Client: The target is a SKP1 component dimerisation domain-containing protein from Phytophthora.

Target sequence: MSGRFALDADGDVDMTVAQPIYEFIAAPRLKSWDPPTLVKWSRDRAHYESQMRARCAVTAETYENVCVSVRGSMLPEMLENVATYILGKSSEEVTDEDLRGLIQARCEKMDRGYIPDLRALS

Starting minibinder sequence: GRRYSLEELIELLRRRYEAVLRNLAYDEEEREYLREVRDYVIRYFRERGISGEFDEERLNRMYRRLFREYEREEAAAQ

Structure prediction before any mutation:
């Protein structure tokens, strides 16, 4: 048994806020589209995904059901602007694969043609 | 929606692109590409005398269609 439970009157987990049976893992939020921010976010995102997969291996949760999507990690206004002005799509047509491809390409452009951001490399 | 003259729509497009350039473009190559798309859209509006009732959703739909058209034309030229 990994963790503690606070229970309600029915014996279910109960608190003023649902207590984690397992550690809460926050998805990193993407707040700007500049390449240094995307590089840092991408590293943080990879860590988040690794943590979520480790959690799912313990809890038997389905990763795709509990992982916050890349799309869901973006500010809504940024998603709409990226969808319209970069992808030529409505935000509802944008997939995580679209976004991962765009983000990867921007990070790679920075790495190839730019003095590295030392913070992004650490 | 609101009714816009052609020149009002062009000014609205320019203001929207200024905001987009500030927030989405990193370097001069990206800024220049976005300006090329903007200029294509503005030219399309001028050539057809587009005016009338617009809201943000209609403008976005029209931009998306014209963006895809611009990209097809650019690909065909290569």
């Amino acid at each position: 048994m990994s963790g503690r439970f606070a229970l309600d009157a029915d014996g279910d987990v109960d608190m003023t806020v649902a207590q984690p049976i397992y550690e809460f893992i926050a998805a990193p939020r993407l707040k700007s589209w500049d390449p240094p921010t995307l590089v840092k976010w991408s590293r943080d995102r990879a860590h988040y995904e690794s943590q979520m997969r480790a959690r799912c291996a313990v809890t038997a949760e389905t990763y795709e059901n509990v992982c916050v999507s890349v799309r869901g990690s973006m500010l809504p206004e940024m998603l709409e602007n990226v969808a319209t002005y970069i992808l030529g799509k409505s935000s509802e047509e944008v997939t995580d694969e679209d976004l991962r491809g765009l983000i990867q390409a921007r990070c790679e452009k920075m790495d190839r043609g730019y003095i590295p951001d030392l913070r992004a490399l650490s | 929606g609101r009714r816009y003259s052609l020149e009002e729509l062009i000014e609205l497009l320019r203001r929207r692109y200024e905001a987009v350039l500030r927030n989405l473009a990193y370097d001069e190559e990206e800024r220049e590409y976005l300006r090329e798309v903007r200029d294509y859209v503005i030219r399309y509006f001028r050539e057809r005398g587009i005016s009338g009732e617009f809201d943000e959703e209609r403008l976005n739909r029209m931009y998306r269609r014209l963006f895809r058209e611009y990209e097809r034309e650019e690909a065909a030229a290569q």

Consultant: The structures and binding outcomes here are all computed predictions, with no measured affinities behind them.

Client: What happens with tryptophan in place of Arg16, in the binder's first helix?

Consultant: Predicted affinity falls sharply. Arg16 hydrogen-bonds to the target's Tyr85, whereas the tryptophan variant cannot be placed on the target with any confidence. A rigid double ring may not fit where a slender, flexible side chain does. The starting design remains the reference, the design against which each variant is judged.

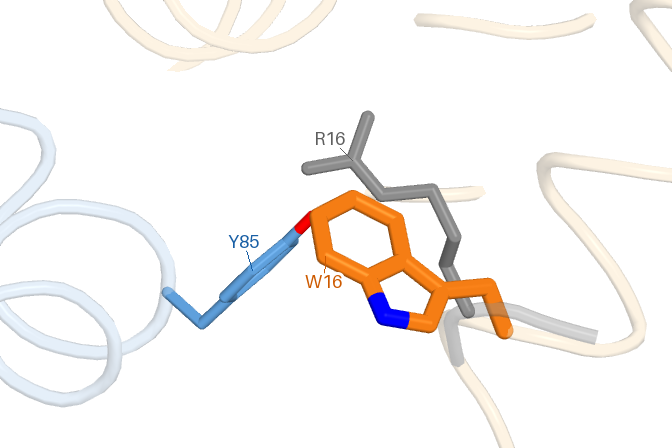
Tryptophan in place of Arg16 near the target's Tyr85, with the old side chain gray, the new one orange and target residues blue. The close-ups each come from a single predicted structure, whose polar contacts are dashed; the description keeps to bonds found in a majority of the models.

Client: And glycine in place of Asp27, in the loop after that helix?

Consultant: That variant is inferior by the score. Asp27 forms a salt bridge with the target's Lys109, and glycine has no side chain to replace it. The binder's Tyr17 also loses its packing on the target's Tyr85. Although the binder's Arg68 gains a salt bridge to the target's Glu93, the loop's negative charge seems worth keeping, so aspartate stays.

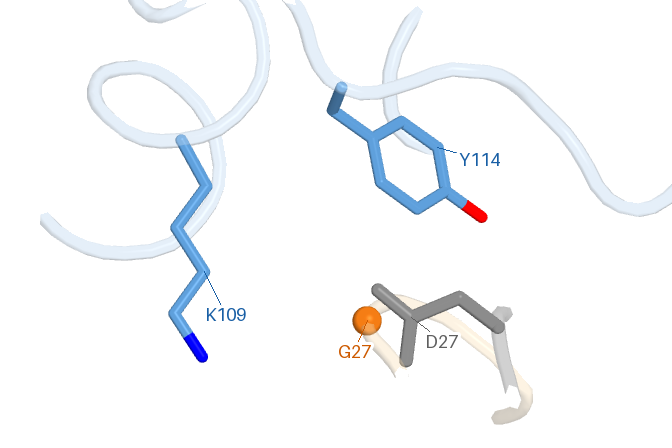
Glycine in place of Asp27, with the target's Lys109 and Tyr114.

Client: What about glutamine in place of Arg64, in the binder's third helix?

Consultant: Predicted affinity falls. Arg64 forms a salt bridge with the target's Glu80, lies against its Gly88, Lys89 and Ser90, and hydrogen-bonds to the Lys89 backbone. Glutamine keeps those loop contacts and adds packing and a hydrogen bond at the target's Thr84, but loses the salt bridge. This comparison alone cannot show whether charge or shape is responsible. The reference keeps arginine.

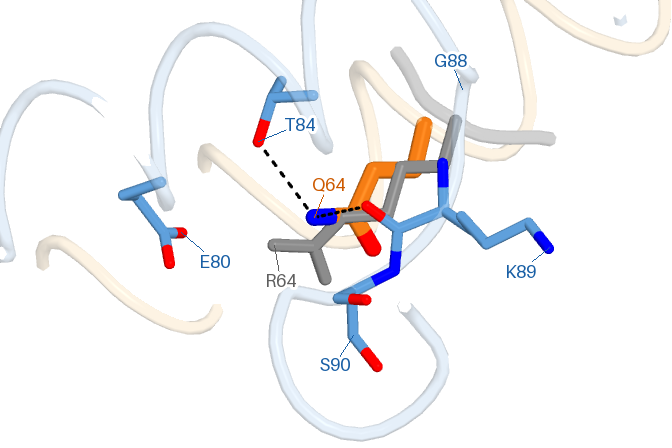
Glutamine in place of Arg64, with the target's Glu80, Thr84, Gly88, Lys89 and Ser90.

Client: How does valine in place of Ile10 do, in the binder's first helix?

Consultant: The score is essentially unchanged. Neither residue makes lasting contact with the target, so trimming one carbon here seems to matter little. The binder's Arg64 picks up packing on the target's Thr84 without evident benefit, and the mutation is not carried forward.

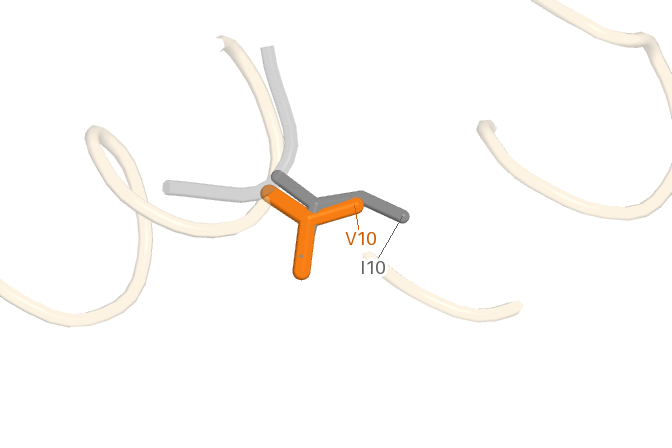
Valine in place of Ile10, with no target residue near enough to draw.

Client: Suppose the binder has methionine in place of Leu24, late in the first helix.

Consultant: Then predicted affinity falls. Leu24 nestles against the target's Trp33, Asn81, Val82 and Ile86, a largely hydrophobic patch. Methionine keeps the others but loses Ile86. Both side chains are nonpolar, which suggests that leucine's branched shape fills this patch better than a straight, flexible chain. Leucine stays.

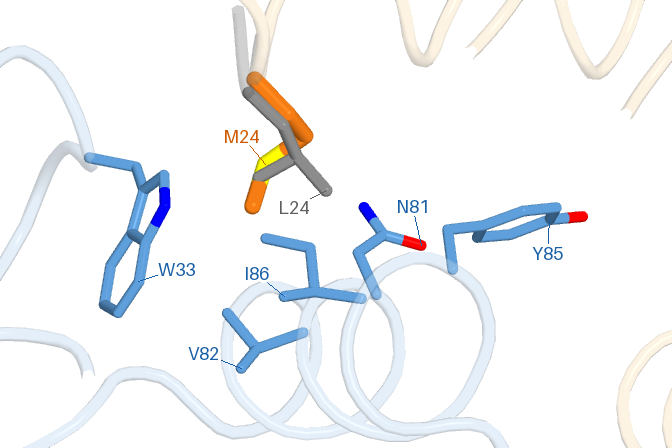
Methionine in place of Leu24, with the target's Trp33, Asn81, Val82, Tyr85 and Ile86.

Client: And isoleucine in place of Leu21, in the same helix?

Consultant: This variant is superior by the score and becomes the reference. Neither side chain touches the target consistently. Elsewhere, the binder's Arg16 now packs on the target's Tyr85, and the binder's Arg64 gains contact with the target's Thr84 while its Tyr63 loses it. Moving the side chain's branch point may adjust the binder's internal packing, but the contacts offer no clear explanation.

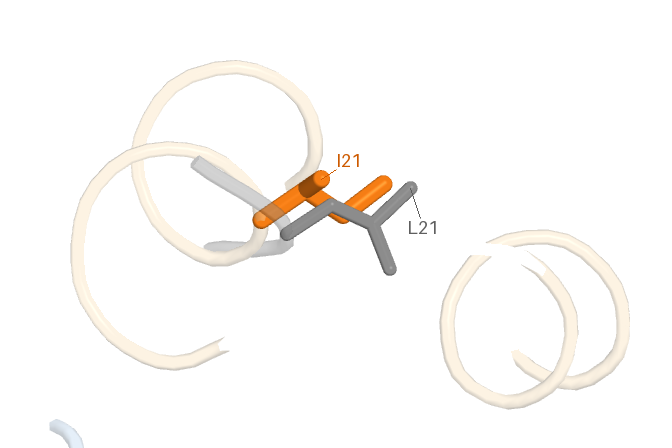
Isoleucine in place of Leu21, with no target residue close enough to show.

Client: What does tyrosine in place of Phe67 do, in the binder's third helix?

Consultant: Predicted affinity falls. Phe67 rests on the target's Tyr85, Ile86, Leu87 and Gly88, where a helix ends. Tyrosine adds a hydrogen bond to the Ile86 backbone but leaves Tyr85, as does the binder's Arg16. New contacts from the binder's Tyr26 to the target's Arg106, Lys109 and Met110 do not rescue the variant. Packing on Tyr85 may be worth more than the extra polar bond, and the mutation is dropped.

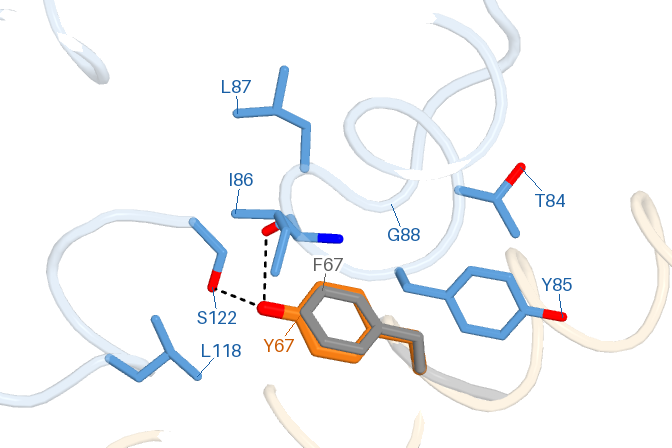
Tyrosine in place of Phe67, with the target's Thr84, Tyr85, Ile86, Leu87, Gly88, Leu118 and Ser122.

Client: What about methionine in place of Phe67?

Consultant: It is far inferior by the score, so it is set aside. Methionine only grazes the target from Thr84 to Gly88, and the binder's Arg16 again loses its packing on Tyr85. Being nonpolar is apparently not enough, perhaps because this flexible chain never settles firmly on the surface.

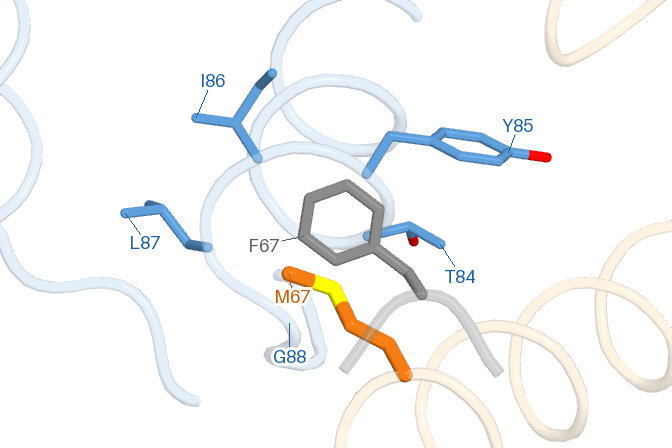
Methionine in place of Phe67, beside the target's stretch from Thr84 to Gly88.

Client: How does the binder fare with serine in place of Arg64?

Consultant: Predicted affinity falls steeply. Serine still touches the target's Thr84 and Gly88, but the Glu80 salt bridge and all contact with Lys89 and Ser90 are gone. The binder's Glu29 also comes near the target's Asp117, bringing like charges together. Glutamine retains the loop contacts and fares less badly against its own reference, which suggests that serine is too short. Arginine stays.

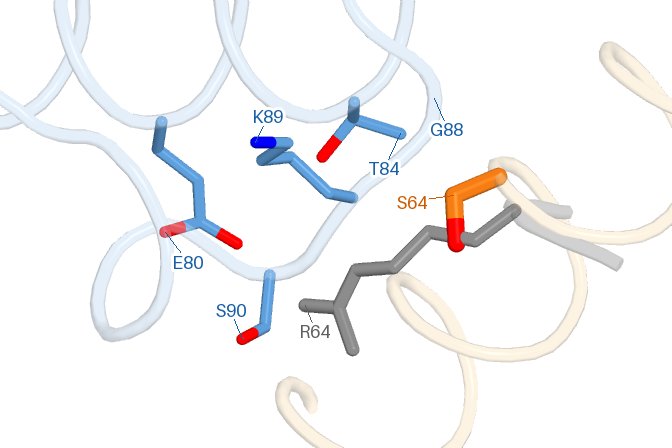
Serine in place of Arg64, with the target's Glu80, Thr84, Gly88, Lys89 and Ser90.

Client: And tryptophan in place of Tyr17, in the binder's first helix?

Consultant: By the score, that variant is much inferior and is discarded. Tyr17 sits against the target's Tyr85, but with tryptophan no reliable bound arrangement emerges. The larger ring may crowd the target or the binder's own helices, though there is no dependable structure to tell which.

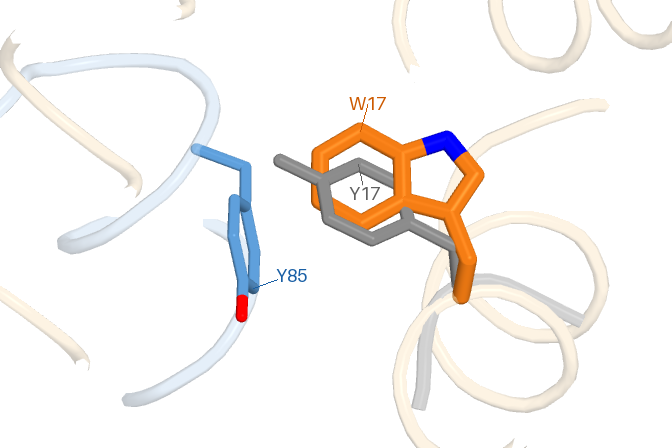
Tryptophan in place of Tyr17, near the target's Tyr85.

Client: What comes of histidine in place of the binder's Phe67?

Consultant: A large fall in predicted affinity, so the reference stands. Histidine keeps contact with the target's Tyr85, Ile86 and Gly88 but loses Leu87, and the binder's Arg16 stops packing on Tyr85. The binder's Tyr26 and Glu29 gain contacts with the target's Arg106 and Lys109, respectively, without making up the difference. A polar ring is probably a poor match for this mostly nonpolar surface.

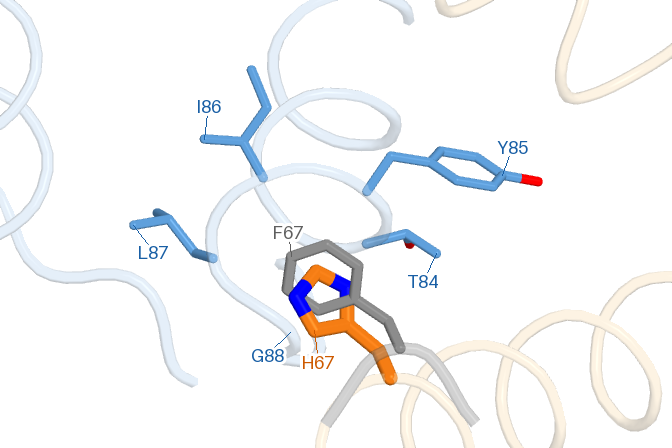
Histidine in place of Phe67, with the target's Thr84, Tyr85, Ile86, Leu87 and Gly88.

Client: And leucine in place of Phe67?

Consultant: Predicted affinity rises, and this becomes the reference, with Ile21 retained. Leucine packs on the target's Tyr85 and Ile86, giving up Leu87 and Gly88, while the binder's Arg64 gains a hydrogen bond to the target's Thr84. Touching more residues is evidently not what counts. Taken together, the variants at this position suggest a preference for a compact, fully nonpolar side chain that sits firmly on Tyr85 and Ile86.

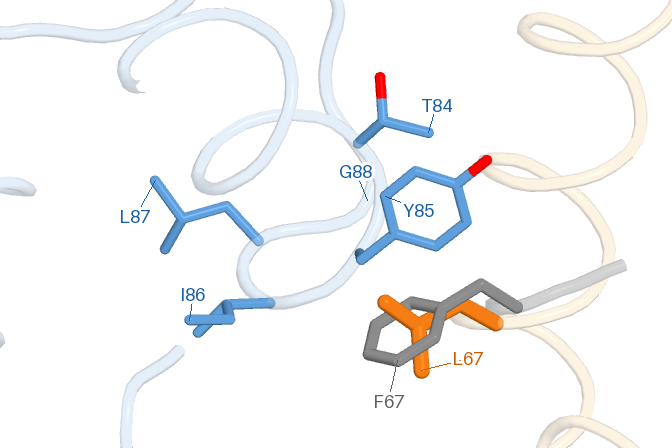
Leucine in place of Phe67, alongside the target's residues from Thr84 to Gly88.

Client: What about phenylalanine in place of Tyr33, in the binder's second helix?

Consultant: Predicted affinity holds about level. The binder's Tyr33 has no persistent target contact, and phenylalanine merely brushes the target's Tyr85. The hydroxyl seems to matter little to the interface, and the reference keeps tyrosine.

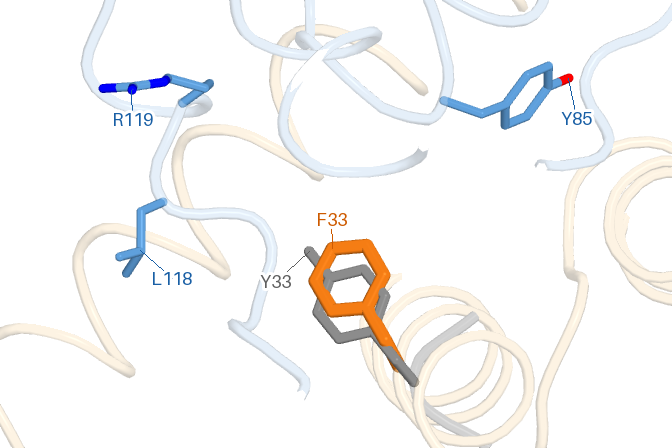
Phenylalanine in place of the binder's Tyr33, with the target's Tyr85, Leu118 and Arg119.

Client: Suppose we put tryptophan in place of Glu30, in that same helix.

Consultant: The result is greatly inferior by the score. Glu30 forms salt bridges with the target's Arg106 and Lys109. Tryptophan trades them for packing on the target's Ile86, and the binder's Arg16 loses its packing on the target's Tyr85. A hydrophobic contact seems a poor substitute for an acid facing this positively charged patch, so glutamate stays.

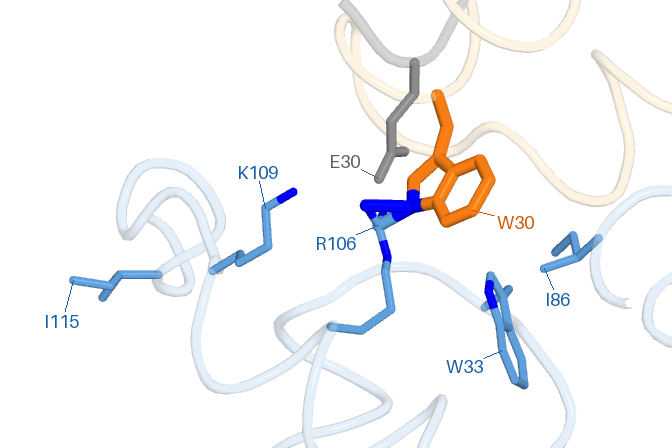
Tryptophan in place of Glu30, with the target's Trp33, Ile86, Arg106, Lys109 and Ile115.

Client: What happens with glutamine in place of Asn23, in the binder's first helix?

Consultant: Predicted affinity rises. Asn23 makes only glancing contact with the target's Trp33, whereas glutamine packs on the target's Met78 and hydrogen-bonds to its Asn81. The extra methylene probably lets the same amide group reach a partner. Gln23 joins Ile21 and Leu67 in the new reference.

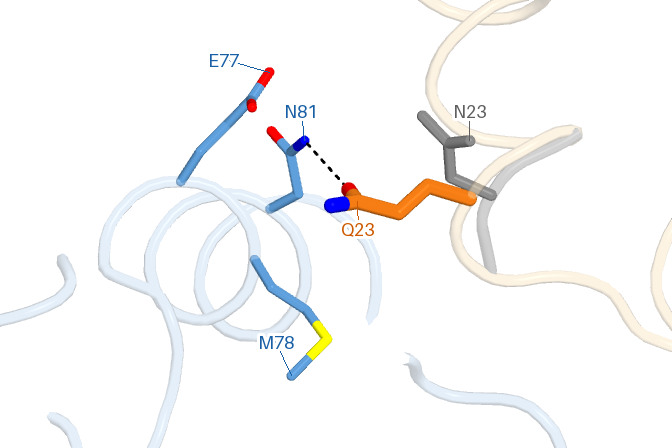
Glutamine in place of Asn23, with the target's Glu77, Met78 and Asn81.

Client: And glutamate in place of the binder's Arg64?

Consultant: The score hardly moves, so arginine is retained. Glutamate packs on the target's Thr84, Gly88 and Lys89, but loses the Glu80 salt bridge, the Ser90 contact and the hydrogen bonds to Thr84 and the Lys89 backbone. Positive charge therefore looks dispensable, at least in this reference, and reaching Lys89 may matter more. The contacts do not explain why glutamate is tolerated when the similarly sized glutamine is not, though those variants are built on different references.

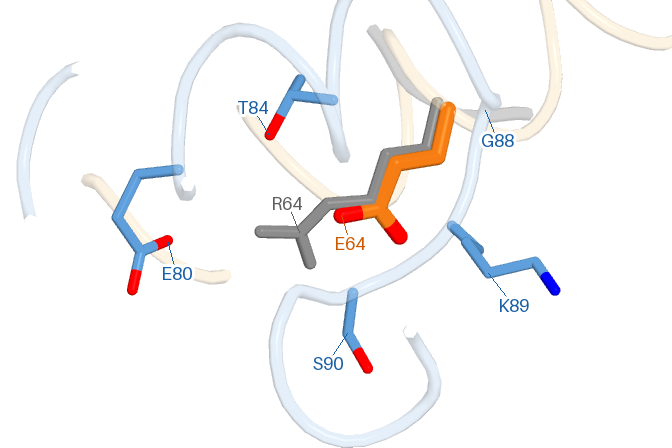
Glutamate in place of Arg64, with the target's Glu80, Thr84, Gly88, Lys89 and Ser90.

Client: How about lysine in place of the binder's Arg16?

Consultant: Predicted affinity stays much the same. Lysine preserves arginine's packing on the target's Tyr85 and adds a hydrogen bond to its Asn81, with no clear gain. Either long, flexible, basic side chain appears to suit a position where tryptophan does not. The reference is unchanged.

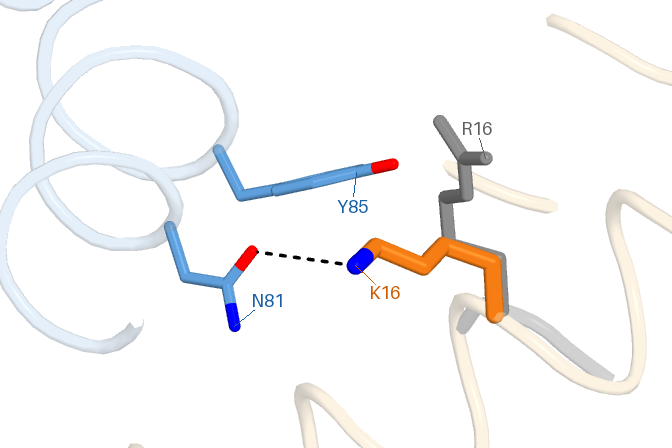
Lysine in place of Arg16, with the target's Asn81 and Tyr85.

Client: And arginine in place of the binder's Leu24?

Consultant: Predicted affinity falls a long way, and the mutation is rejected. Leu24 packs on the target's Trp33, Asn81, Val82 and Ile86, and its backbone hydrogen-bonds to the target's Arg106. With arginine, the binder has no trustworthy position on the target. Burying a long, charged chain in that patch is probably costly, and like methionine it lacks leucine's compact shape.

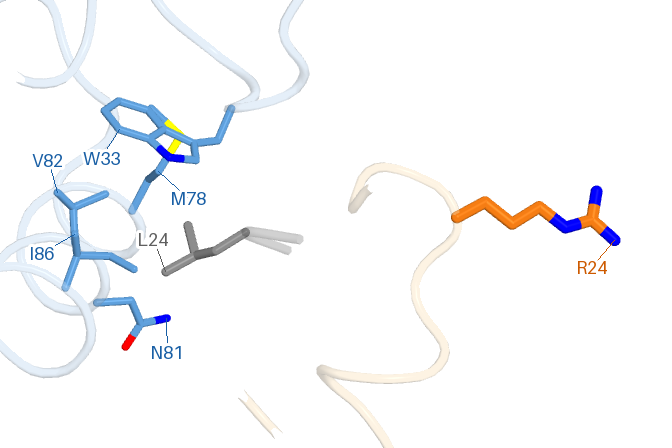
Arginine in place of Leu24, with the variant laid onto the reference's pose beside the target's Trp33, Met78, Asn81, Val82 and Ile86.

Client: Which design is best overall?

Consultant: The one with isoleucine in place of Leu21, glutamine in place of Asn23 and leucine in place of Phe67. It is far superior to the starting design by the score, and its interface is predicted with confidence.

Final sequence: GRRYSLEELIELLRRRYEAVIRQLAYDEEEREYLREVRDYVIRYFRERGISGEFDEERLNRMYRRLLREYEREEAAAQ

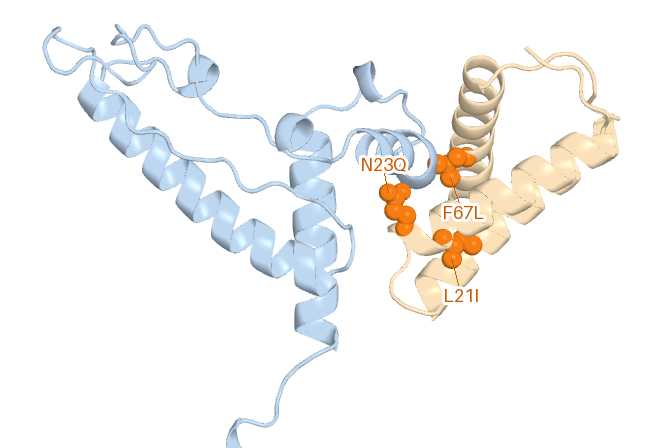
The whole final complex, with the target pale blue, the binder pale orange and the side chains that differ from the start as orange spheres.

Client: What does this target want from a binder?

Consultant: The predictions favor close packing around the target's Tyr85 and Ile86. The binder's Arg16, Tyr17, Val20, Tyr63 and Leu67 gather around Tyr85, while its Leu24 fills the patch at Trp33, Val82 and Ile86. Leucine is preferred at binder positions 24 and 67, and arginine or lysine suits 16. Isoleucine is favored at 21, probably for indirect reasons.

Around that center, they favor acids at binder positions 27 and 30, facing the target's Lys109 and Arg106, and glutamine at 23 to reach its Met78 and Asn81. Position 64 does best with arginine or glutamate lying against the target's Gly88 and Lys89.

They disfavor tryptophan at binder positions 16, 17 and 30, methionine at 24 and 67, arginine at 24, polar rings at 67, glycine at 27, and glutamine or especially serine at 64. An added hydrogen bond does not by itself raise predicted affinity, so the fit of the whole side chain appears to be the better guide.